The binder covers a largely hydrophobic patch on an AsnC family transcriptional regulator from Bacteroidales, where a helix lies beside a β-strand near the C-terminus. The binder is a nanobody, and all of its structures and binding outcomes come from computational prediction, not from measurement.

Target sequence: METLDKIDLQILRVLQENARLTTKELAARVSLSSTPVFERLKRLEANGYIKKYMAIVDAEKLHQGFIVFCKVKMTRLNRDIAQDFSRIVQGIPEVTECYNISGSYDYLLKIHAKDMKHYQAFILNVLGTIEHLSSLESVFVMDELKHTYGIHF

Starting nanobody: QVQLQESGGGLVQAGGSLRLSCAASRSTGSILTMNWYRQPPGMQRELVATIRSDDKTYYADSVKGRFTISRDRARNTVYLQMNSLKPEDTGVYYCNALFFNMAAISLERYWGQGTQVTVSS

Predicted complex (target, then binder):
């Protein structure tokens, strides 16, 4: 069983708030010197506890703040159809998230678009061409009330 | 709610021809694609032909050059002209349509009841 100690967890918590800290700054936050923090950080990265470092950009300022959740139902679903759907969605840049979900629909997609007109064209010209699609429901985001990055642990 | 009604099936000799029709009831949306599927005896349903709203078409390899899909936009009707029929073409033929609802920006696929096509040797 792989477990992280208290210091490893605190490093991850601090990085979720600010990943631009130097090793020295991070070490101060966890009350260690730089060398043991650097070694722990490299281990956390190497073991995949830290997947990637990324900037979070403001979609509204880039005119990509129109958010829609799409619920998609397939006519039928088997391994080949699911693999094809996943492959197709991986190639669609407007779709930032895709989940296989339970309930009445098979997939939930998060889509960023410029506006309603561009979203409508996207549905008609991109998603509407997907083979085996049975239905698609658009759920428009009226207001973003809470959007936190990172997880609690 | 959209209803699809197929017609034109029947018994035909190998090498013969049939023309299937599928009439769609009117709805508040627009038709994005209309399709013909078939289900051979004891087998799974398979796509035969597609016609898109821009009139682009697709055909399964097994029917290319023998089948032609077309439509009458005024009557909301799609046709499948089936020529040079083979016993392997025997099955229940289903029409379906993918509708776009502009008001909700949603898609919904509807199926017809099916029409039997039997090709004797």
């Amino acid at each position: 069983m792989e477990t992280l100690d208290k210091i490893d967890l605190q490093i991850l918590r601090v990085l979720q708030e600010n990943a631009r800290l130097t090793t020295k700054e991070l070490a101060a936050r966890v009350s260690l010197s730089s060398t043991p923090v650097f070694e722990r950080l490299k281990r956390l990265e190497a073991n995949g506890y830290i997947k990637k470092y990324m900037a979070i950009v403001d979609a509204e300022k880039l005119h990509q703040g129109f958010i829609v959740f799409c619920k998609v139902k397939m006519t039928r679903l088997n391994r080949d159809i699911a693999q094809d759907f996943s492959r197709i969605v991986q190639g669609i840049p407007e779709v930032t998230e895709c989940y296989n979900i339970s309930g009445s629909y098979d997939y939930l997609l998060k889509i960023h678009a410029k506006d309603m007109k561009h979203y409508q064209a996207f549905i008609l010209n991109v998603l509407g061409t997907i083979e085996h699609l049975s239905s698609l429901e658009s759920v428009f985001v009226m207001d973003e009330l809470k959007h936190t990055y990172g997880i609690h642990f | 709610q959209v209803q699809l009604q197929e017609s034109g099936g029947g018994l035909v000799q190998a090498g013969g021809s049939l023309r299937l029709s599928c009439a769609a009831s009117r709805s508040t949306g627009s038709i994005l694609t209309m399709n013909w599927y078939r289900q051979p005896p004891g087998m799974q349903r398979e796509l035969v032909a597609t016609i898109r709203s821009d009139d682009k078409t697709y055909y399964a390899d097994s029917v290319k050059g023998r089948f032609t899909i077309s439509r009458d936009r005024a009557r909301n009707t799609v046709y499948l002209q089936m020529n040079s029929l083979k016993p392997e073409d025997t099955g229940v033929y289903y029409c379906n349509a993918l509708f776009f609802n502009m008001a909700a920006i949603s898609l919904e696929r509807y199926w017809g009841q099916g029409t039997q096509v039997t090709v004797s040797s």

At the outset, binder L32 in CDR1 and F100 in CDR3 rest on the target helix. CDR3 residues I105 and L107 bridge helix and strand, R109 hydrogen-bonds at the start of the strand, and framework W111 meets target T75. Each design is compared with the baseline, the best sequence so far. Mutated residues always belong to the binder, and the residues they contact belong to the target.

Design 1 is L98D/L107E. L98 only grazes target G128, L133 and S134, whereas L107 sits against I123, L133 and L136 and shares a backbone hydrogen bond with L136. Predicted binding is greatly reduced. No reliable binding pose emerges, plausibly because carboxylates are costly to bury against nonpolar side chains.

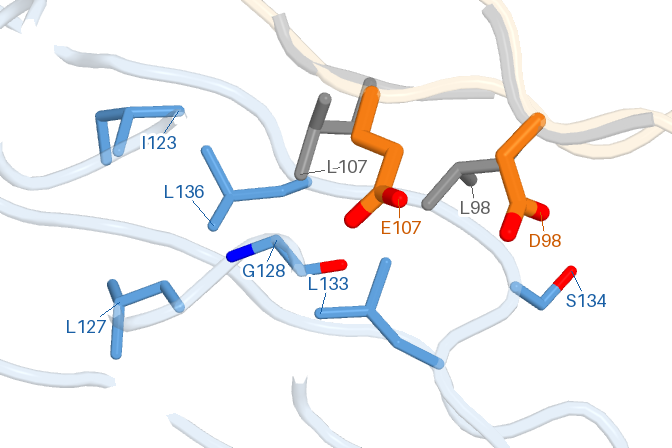
L107E and L98D laid onto the baseline pose, with old side chains in gray, new ones in orange and target residues, including I123, L133 and L136, in blue. Only one of the repeated predictions is pictured each time, with dashes for its possible hydrogen bonds; a bond that most other predictions lack is treated as absent in the text.

Design 2, L98T/A104S, changes two marginal contacts: L98 near target L133, and A104 near S138 and F140. It ranks far lower, with no dependable pose. Both mutations add polarity, but the sparse original contacts do not explain so large a loss.

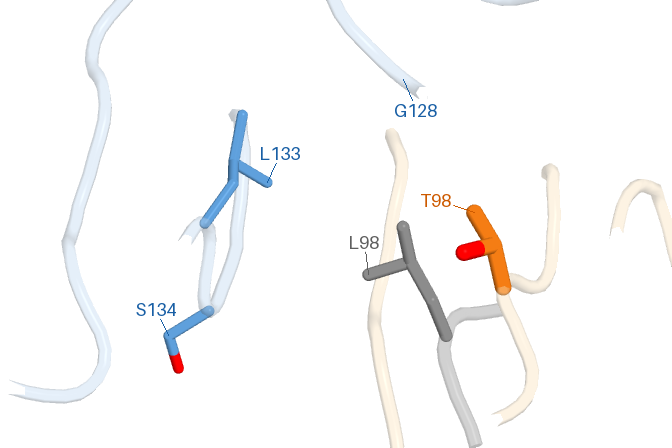
L98T beside target G128, L133 and S134.

In design 3, A104L/L107A enlarges the peripheral alanine and trims the leucine that contacts target I123, L133 and L136. The pair is predicted to impair binding severely. The complex is not modelled with confidence, perhaps because alanine leaves the leucine's hydrophobic site unfilled.

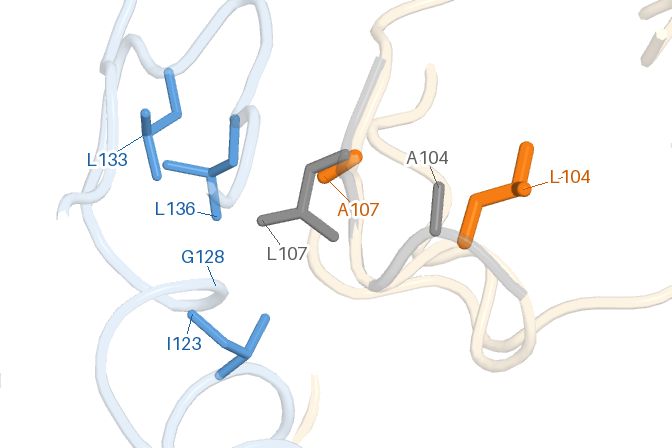
L107A and A104L with target I123, L133 and L136.

Design 4 combines R52K/L98F/S106F. R52 has no persistent contact, L98 lies at the fringe of target L133, and S106 brushes L136 and E137. Predicted affinity is much lower, and the pose is uncertain. The added rings may crowd the interface, although no single mutation can be blamed.

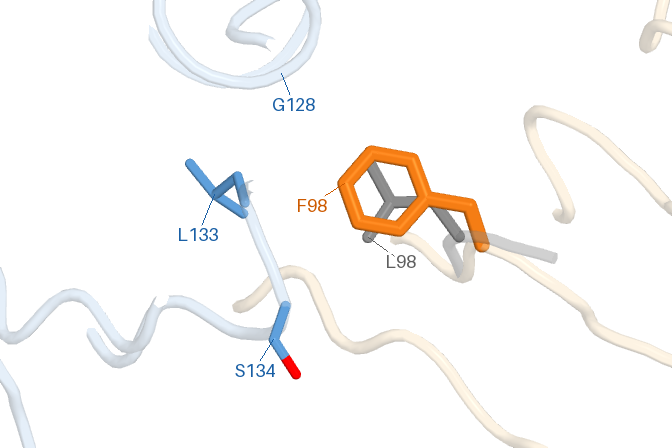
L98F near target G128, L133 and S134.

Design 5 carries L98H/I105Y/E108N. I105 lies against target M116, Y119, Q120, I123 and F140, while L98 and E108 make only glancing contacts, the latter with S134 and S135. It ranks lower. Y105 keeps the isoleucine's partners and adds a backbone bond with S138, and H98 settles against L133. However, binder L107 loses L133 and R109 loses its hydrogen bonds to L133 and S134, which probably outweighs the gains.

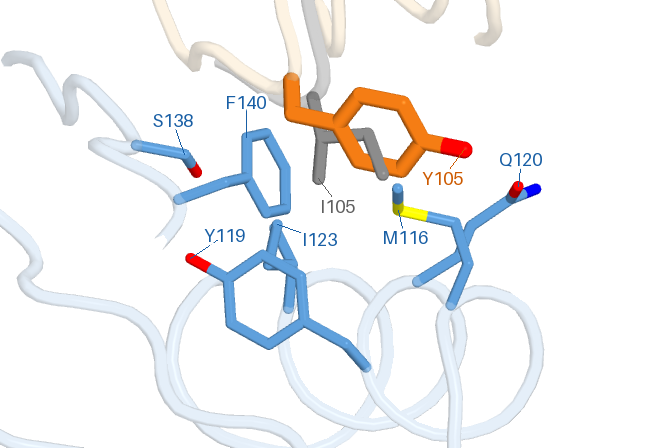
I105Y among target M116, Y119, Q120, I123 and F140.

Design 6, L107Y/E108Y, replaces the leucine between target I123, L133 and L136 and the glutamate skirting S134 and S135. Predicted binding is sharply reduced. With no trustworthy pose to inspect, one possibility is that tyrosine is too bulky for the leucine's site.

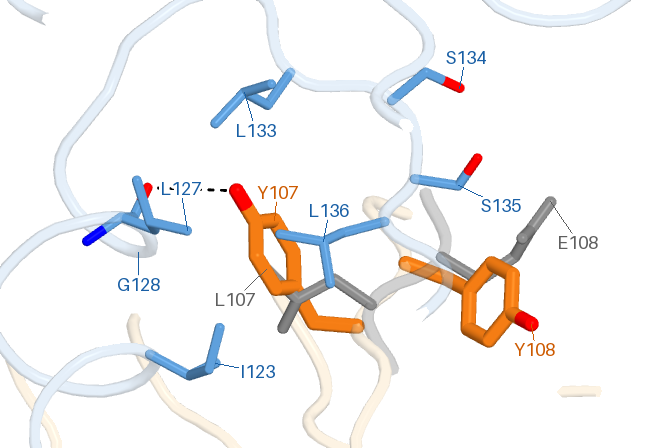
L107Y and E108Y with target I123 and L133 through L136.

Design 7 introduces M102Y/A104F/L107T. M102 grazes target Q120 and A104 grazes S138 and F140, so only L107 is closely packed. The design ranks far lower and has no well-defined pose. Threonine may be too small and polar to cover I123, L133 and L136, though the new aromatics could also contribute.

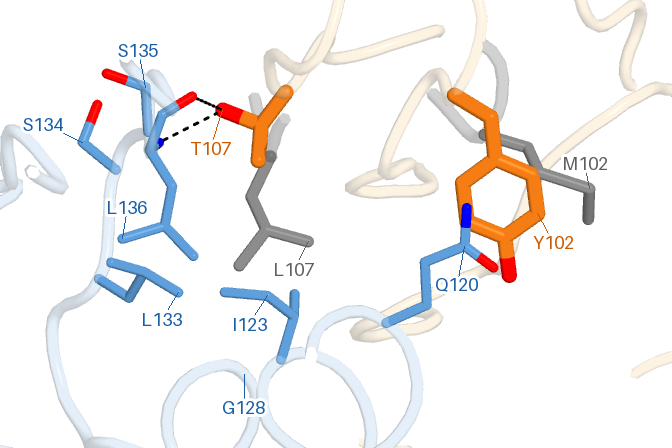
L107T and M102Y with target Q120, I123, L133 and L136.

Design 8 makes the single mutation L32F, where leucine contacts L124 and G128 on the target helix. The modelled interface deteriorates. F32 retains L124 but loses G128, suggesting that a rigid ring fits the shallow surface at this glycine less well than leucine does.

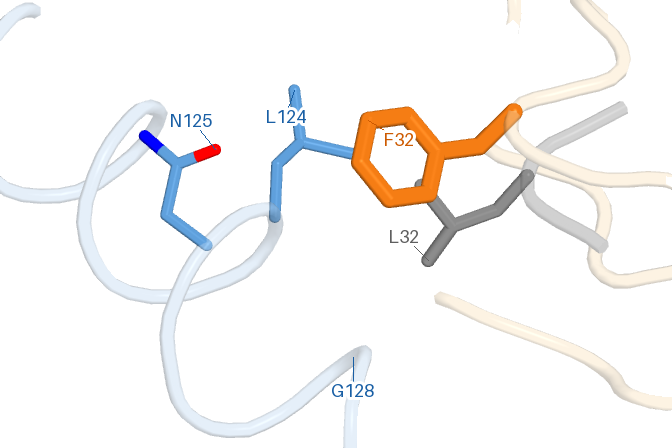
L32F beside target L124, N125 and G128.

Design 9 is I105M, at the position surrounded by target M116, Y119, Q120, I123 and F140. Predicted binding is improved, and this becomes the baseline. M105 gives up Y119 but keeps the other partners and the hydrogen bond from its backbone to S138. Since no contact is added, the benefit may come from a flexible, unbranched side chain fitting more comfortably between helix and strand.

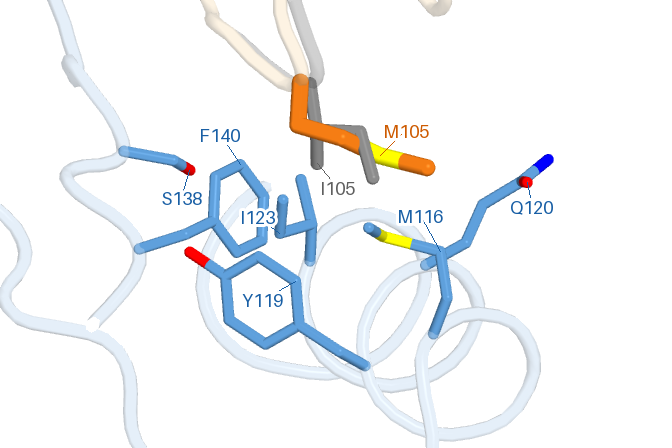
I105M with target M116, Y119, Q120, I123, S138 and F140.

Design 10, L98R/S106R, alters residues that lightly touch target G128 and L133, and L136, respectively. Predicted affinity is far lower, and the binder cannot be placed reliably. Long, charged side chains may be hard to accommodate beside the hydrophobic patch.

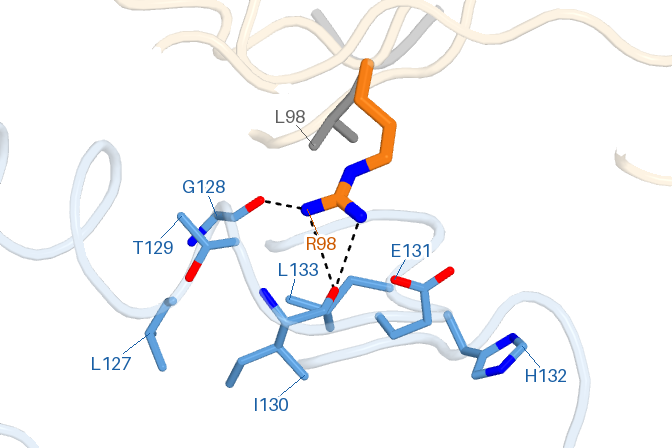
L98R with the target segment from L127 to L133.

In design 11, M105N/E108S replaces the methionine contacting target M116, Q120, I123 and F140, along with the glutamate near S134 and S135. The modelled interface deteriorates markedly. N105 hydrogen-bonds to Q120 and keeps S138 and F140 but loses M116 and I123, while S108 remains peripheral. The new polar bond seems a poor exchange for nonpolar packing.

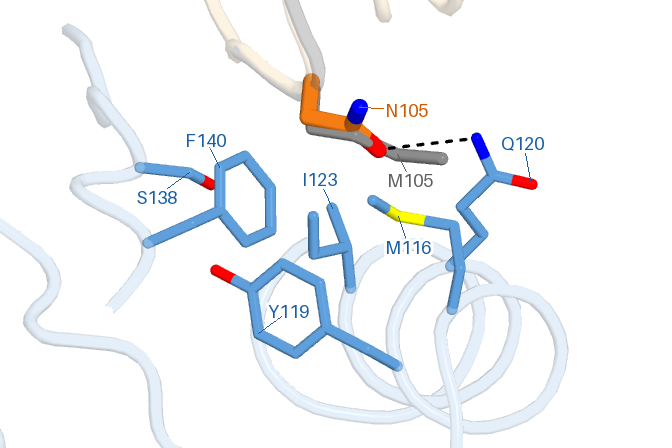
M105N with target M116, Q120, I123 and F140.

Design 12 is F100L/M105Y. F100 covers target Q120, I123 and L124, sharing the first two with M105. The combination is predicted to impair binding strongly, and it yields no credible pose. Shrinking one side chain while enlarging its neighbour may spoil their joint fit on the helix.

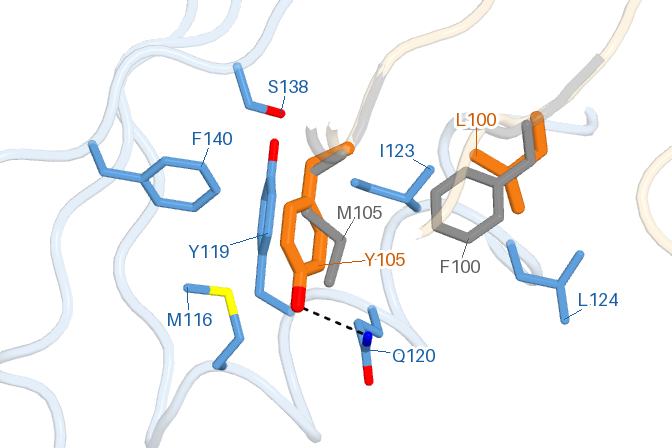
M105Y and F100L with target M116, Q120, I123, L124 and F140.

Design 13 applies F100L alone, removing the ring from target Q120, I123 and L124. It ranks lower. L100 reaches only L124, although binder M105 regains Y119, so the ring's breadth appears useful for spanning the helix. The loss is milder than in design 12, implying that M105Y does additional harm there.

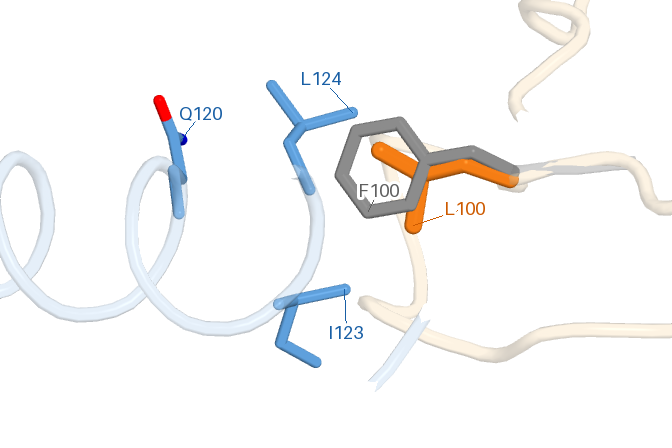
F100L against target Q120, I123 and L124.

Design 14, K56S, changes a CDR2 residue with no lasting target contact. Predicted binding is essentially unchanged, and the baseline keeps K56. Serine also stays clear of the target, consistent with a position outside the interface.

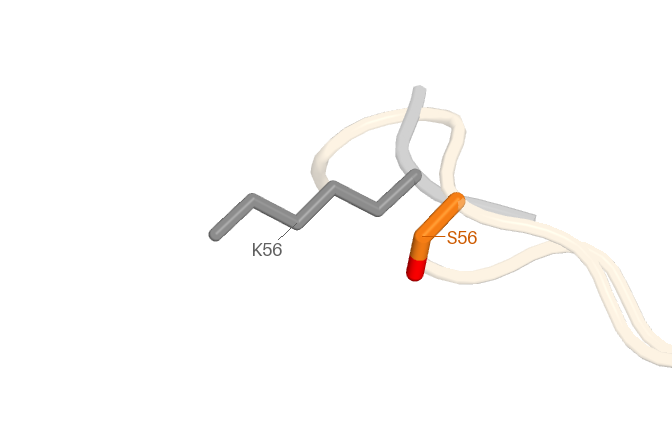
K56S, with no target residue near enough to be drawn.

Design 15 combines I31A/S53R/E108V. Neither I31 nor S53 steadily engages the target, and E108 skims S134 and S135. Predicted affinity is higher, and all three mutations join I105M in the baseline. R53 now lies against target L124 and hydrogen-bonds to N125, whereas A31 and V108 add no contacts. Arginine's reach from CDR2 to the helix is the likeliest explanation, but its effect is not isolated.

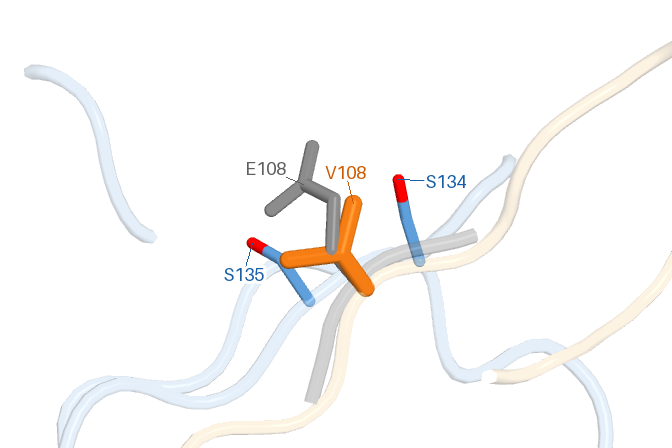
E108V next to target S134 and S135.

Design 16 is T33D/K56S. T33 has a faint contact with target G128, and K56 has no steady partner. The modelled interface improves, and both mutations are carried forward. Neither new residue holds a target contact, but binder L32 packs against G128, as it did at the start, and R53 gains a hydrogen bond to the L124 backbone. Because K56S alone was neutral on an earlier baseline, D33 may be acting indirectly by positioning nearby side chains.

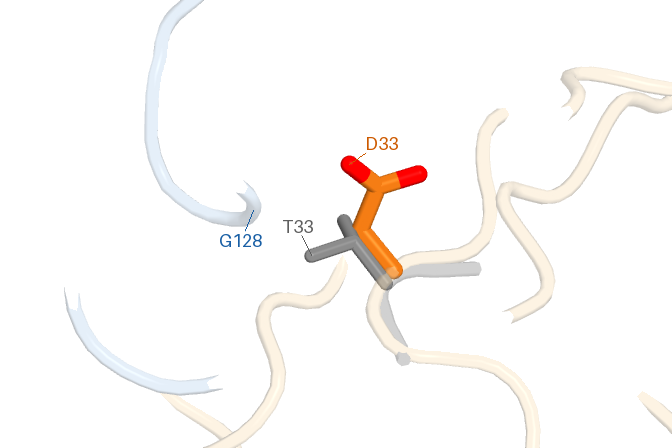
T33D near target G128.

Design 17 carries L32R/S106M/V108I. L32 rests on target L124 and G128, while S106 and V108 lightly flank the strand. It ranks far lower. R32 merely brushes G128 and T129, binder R53 loses its bonds to L124 and N125, and M105 loses I123. Gains elsewhere, including M106 against E137 and L98 against L133, apparently cannot offset a looser hold on the helix.

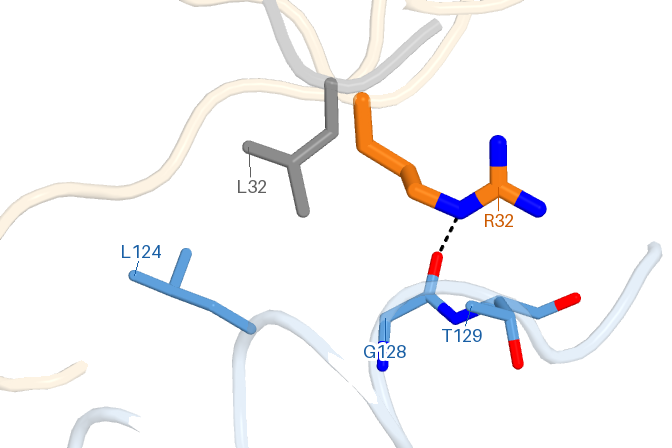
L32R with target L124, G128 and T129.

Design 18 is L32F/R53M/R109K. L32 contacts target L124 and G128, R53 hydrogen-bonds to L124 and N125, and R109 bonds to the backbone of L133 and S134. Predicted binding is greatly reduced. K109 keeps those bonds and adds others to the backbone of G128 and I130, but F32 loses G128, M53 disengages, and binder L107 loses I123 and L133. The lost packing and CDR2 bonds probably matter more than the lysine's gains.

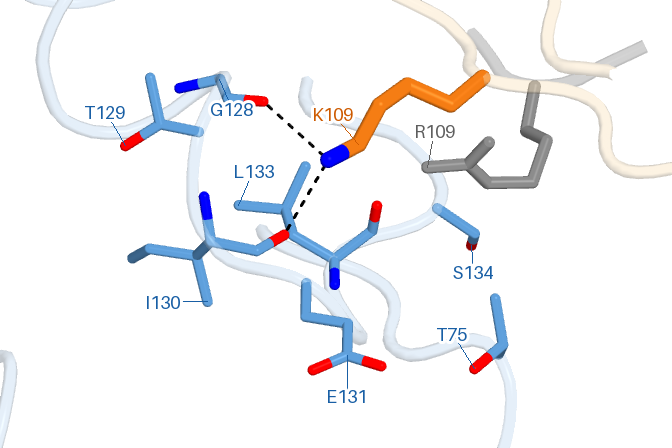
R109K with target G128, I130, L133 and S134.

The best sequence overall is design 16, which carries I31A/T33D/S53R/K56S/I105M/E108V. It ranks far higher than the starting nanobody, and its interface is predicted with confidence.

Final nanobody: QVQLQESGGGLVQAGGSLRLSCAASRSTGSALDMNWYRQPPGMQRELVATIRRDDSTYYADSVKGRFTISRDRARNTVYLQMNSLKPEDTGVYYCNALFFNMAAMSLVRYWGQGTQVTVSS

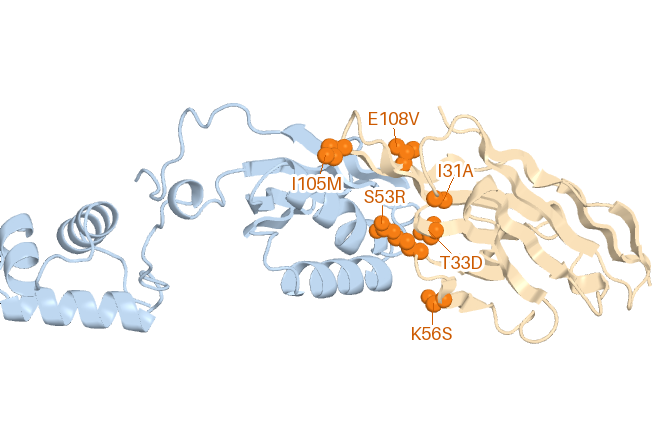
The final complex, with the target in pale blue, the binder in pale orange and side chains that differ from the start as orange spheres.

For this target, the predictions favor a CDR3 that hydrogen-bonds along the strand through its backbone at positions 105, 107 and 109 while laying nonpolar side chains between strand and helix. The preferred residues are phenylalanine at 100 to span target Q120, I123 and L124, methionine at 105 to reach M116, I123 and F140, and leucine at 107 against I123, L133 and L136, with R109 bonding to the L133 backbone. On the helix, they favor leucine at binder position 32 over L124 and G128, and a long hydrogen-bond donor, arginine, at 53 for L124 and N125.

The predictions disfavor phenylalanine at 32 and leucine at 100. Designs that replace L98 or L107, place asparagine or tyrosine at 105, or put arginine at 32 also all rank lower, although each contains other mutations. Binder positions 31, 56 and 108 appear more tolerant. New polar contacts look most useful at the rim of the site, where they can leave the hydrophobic packing intact.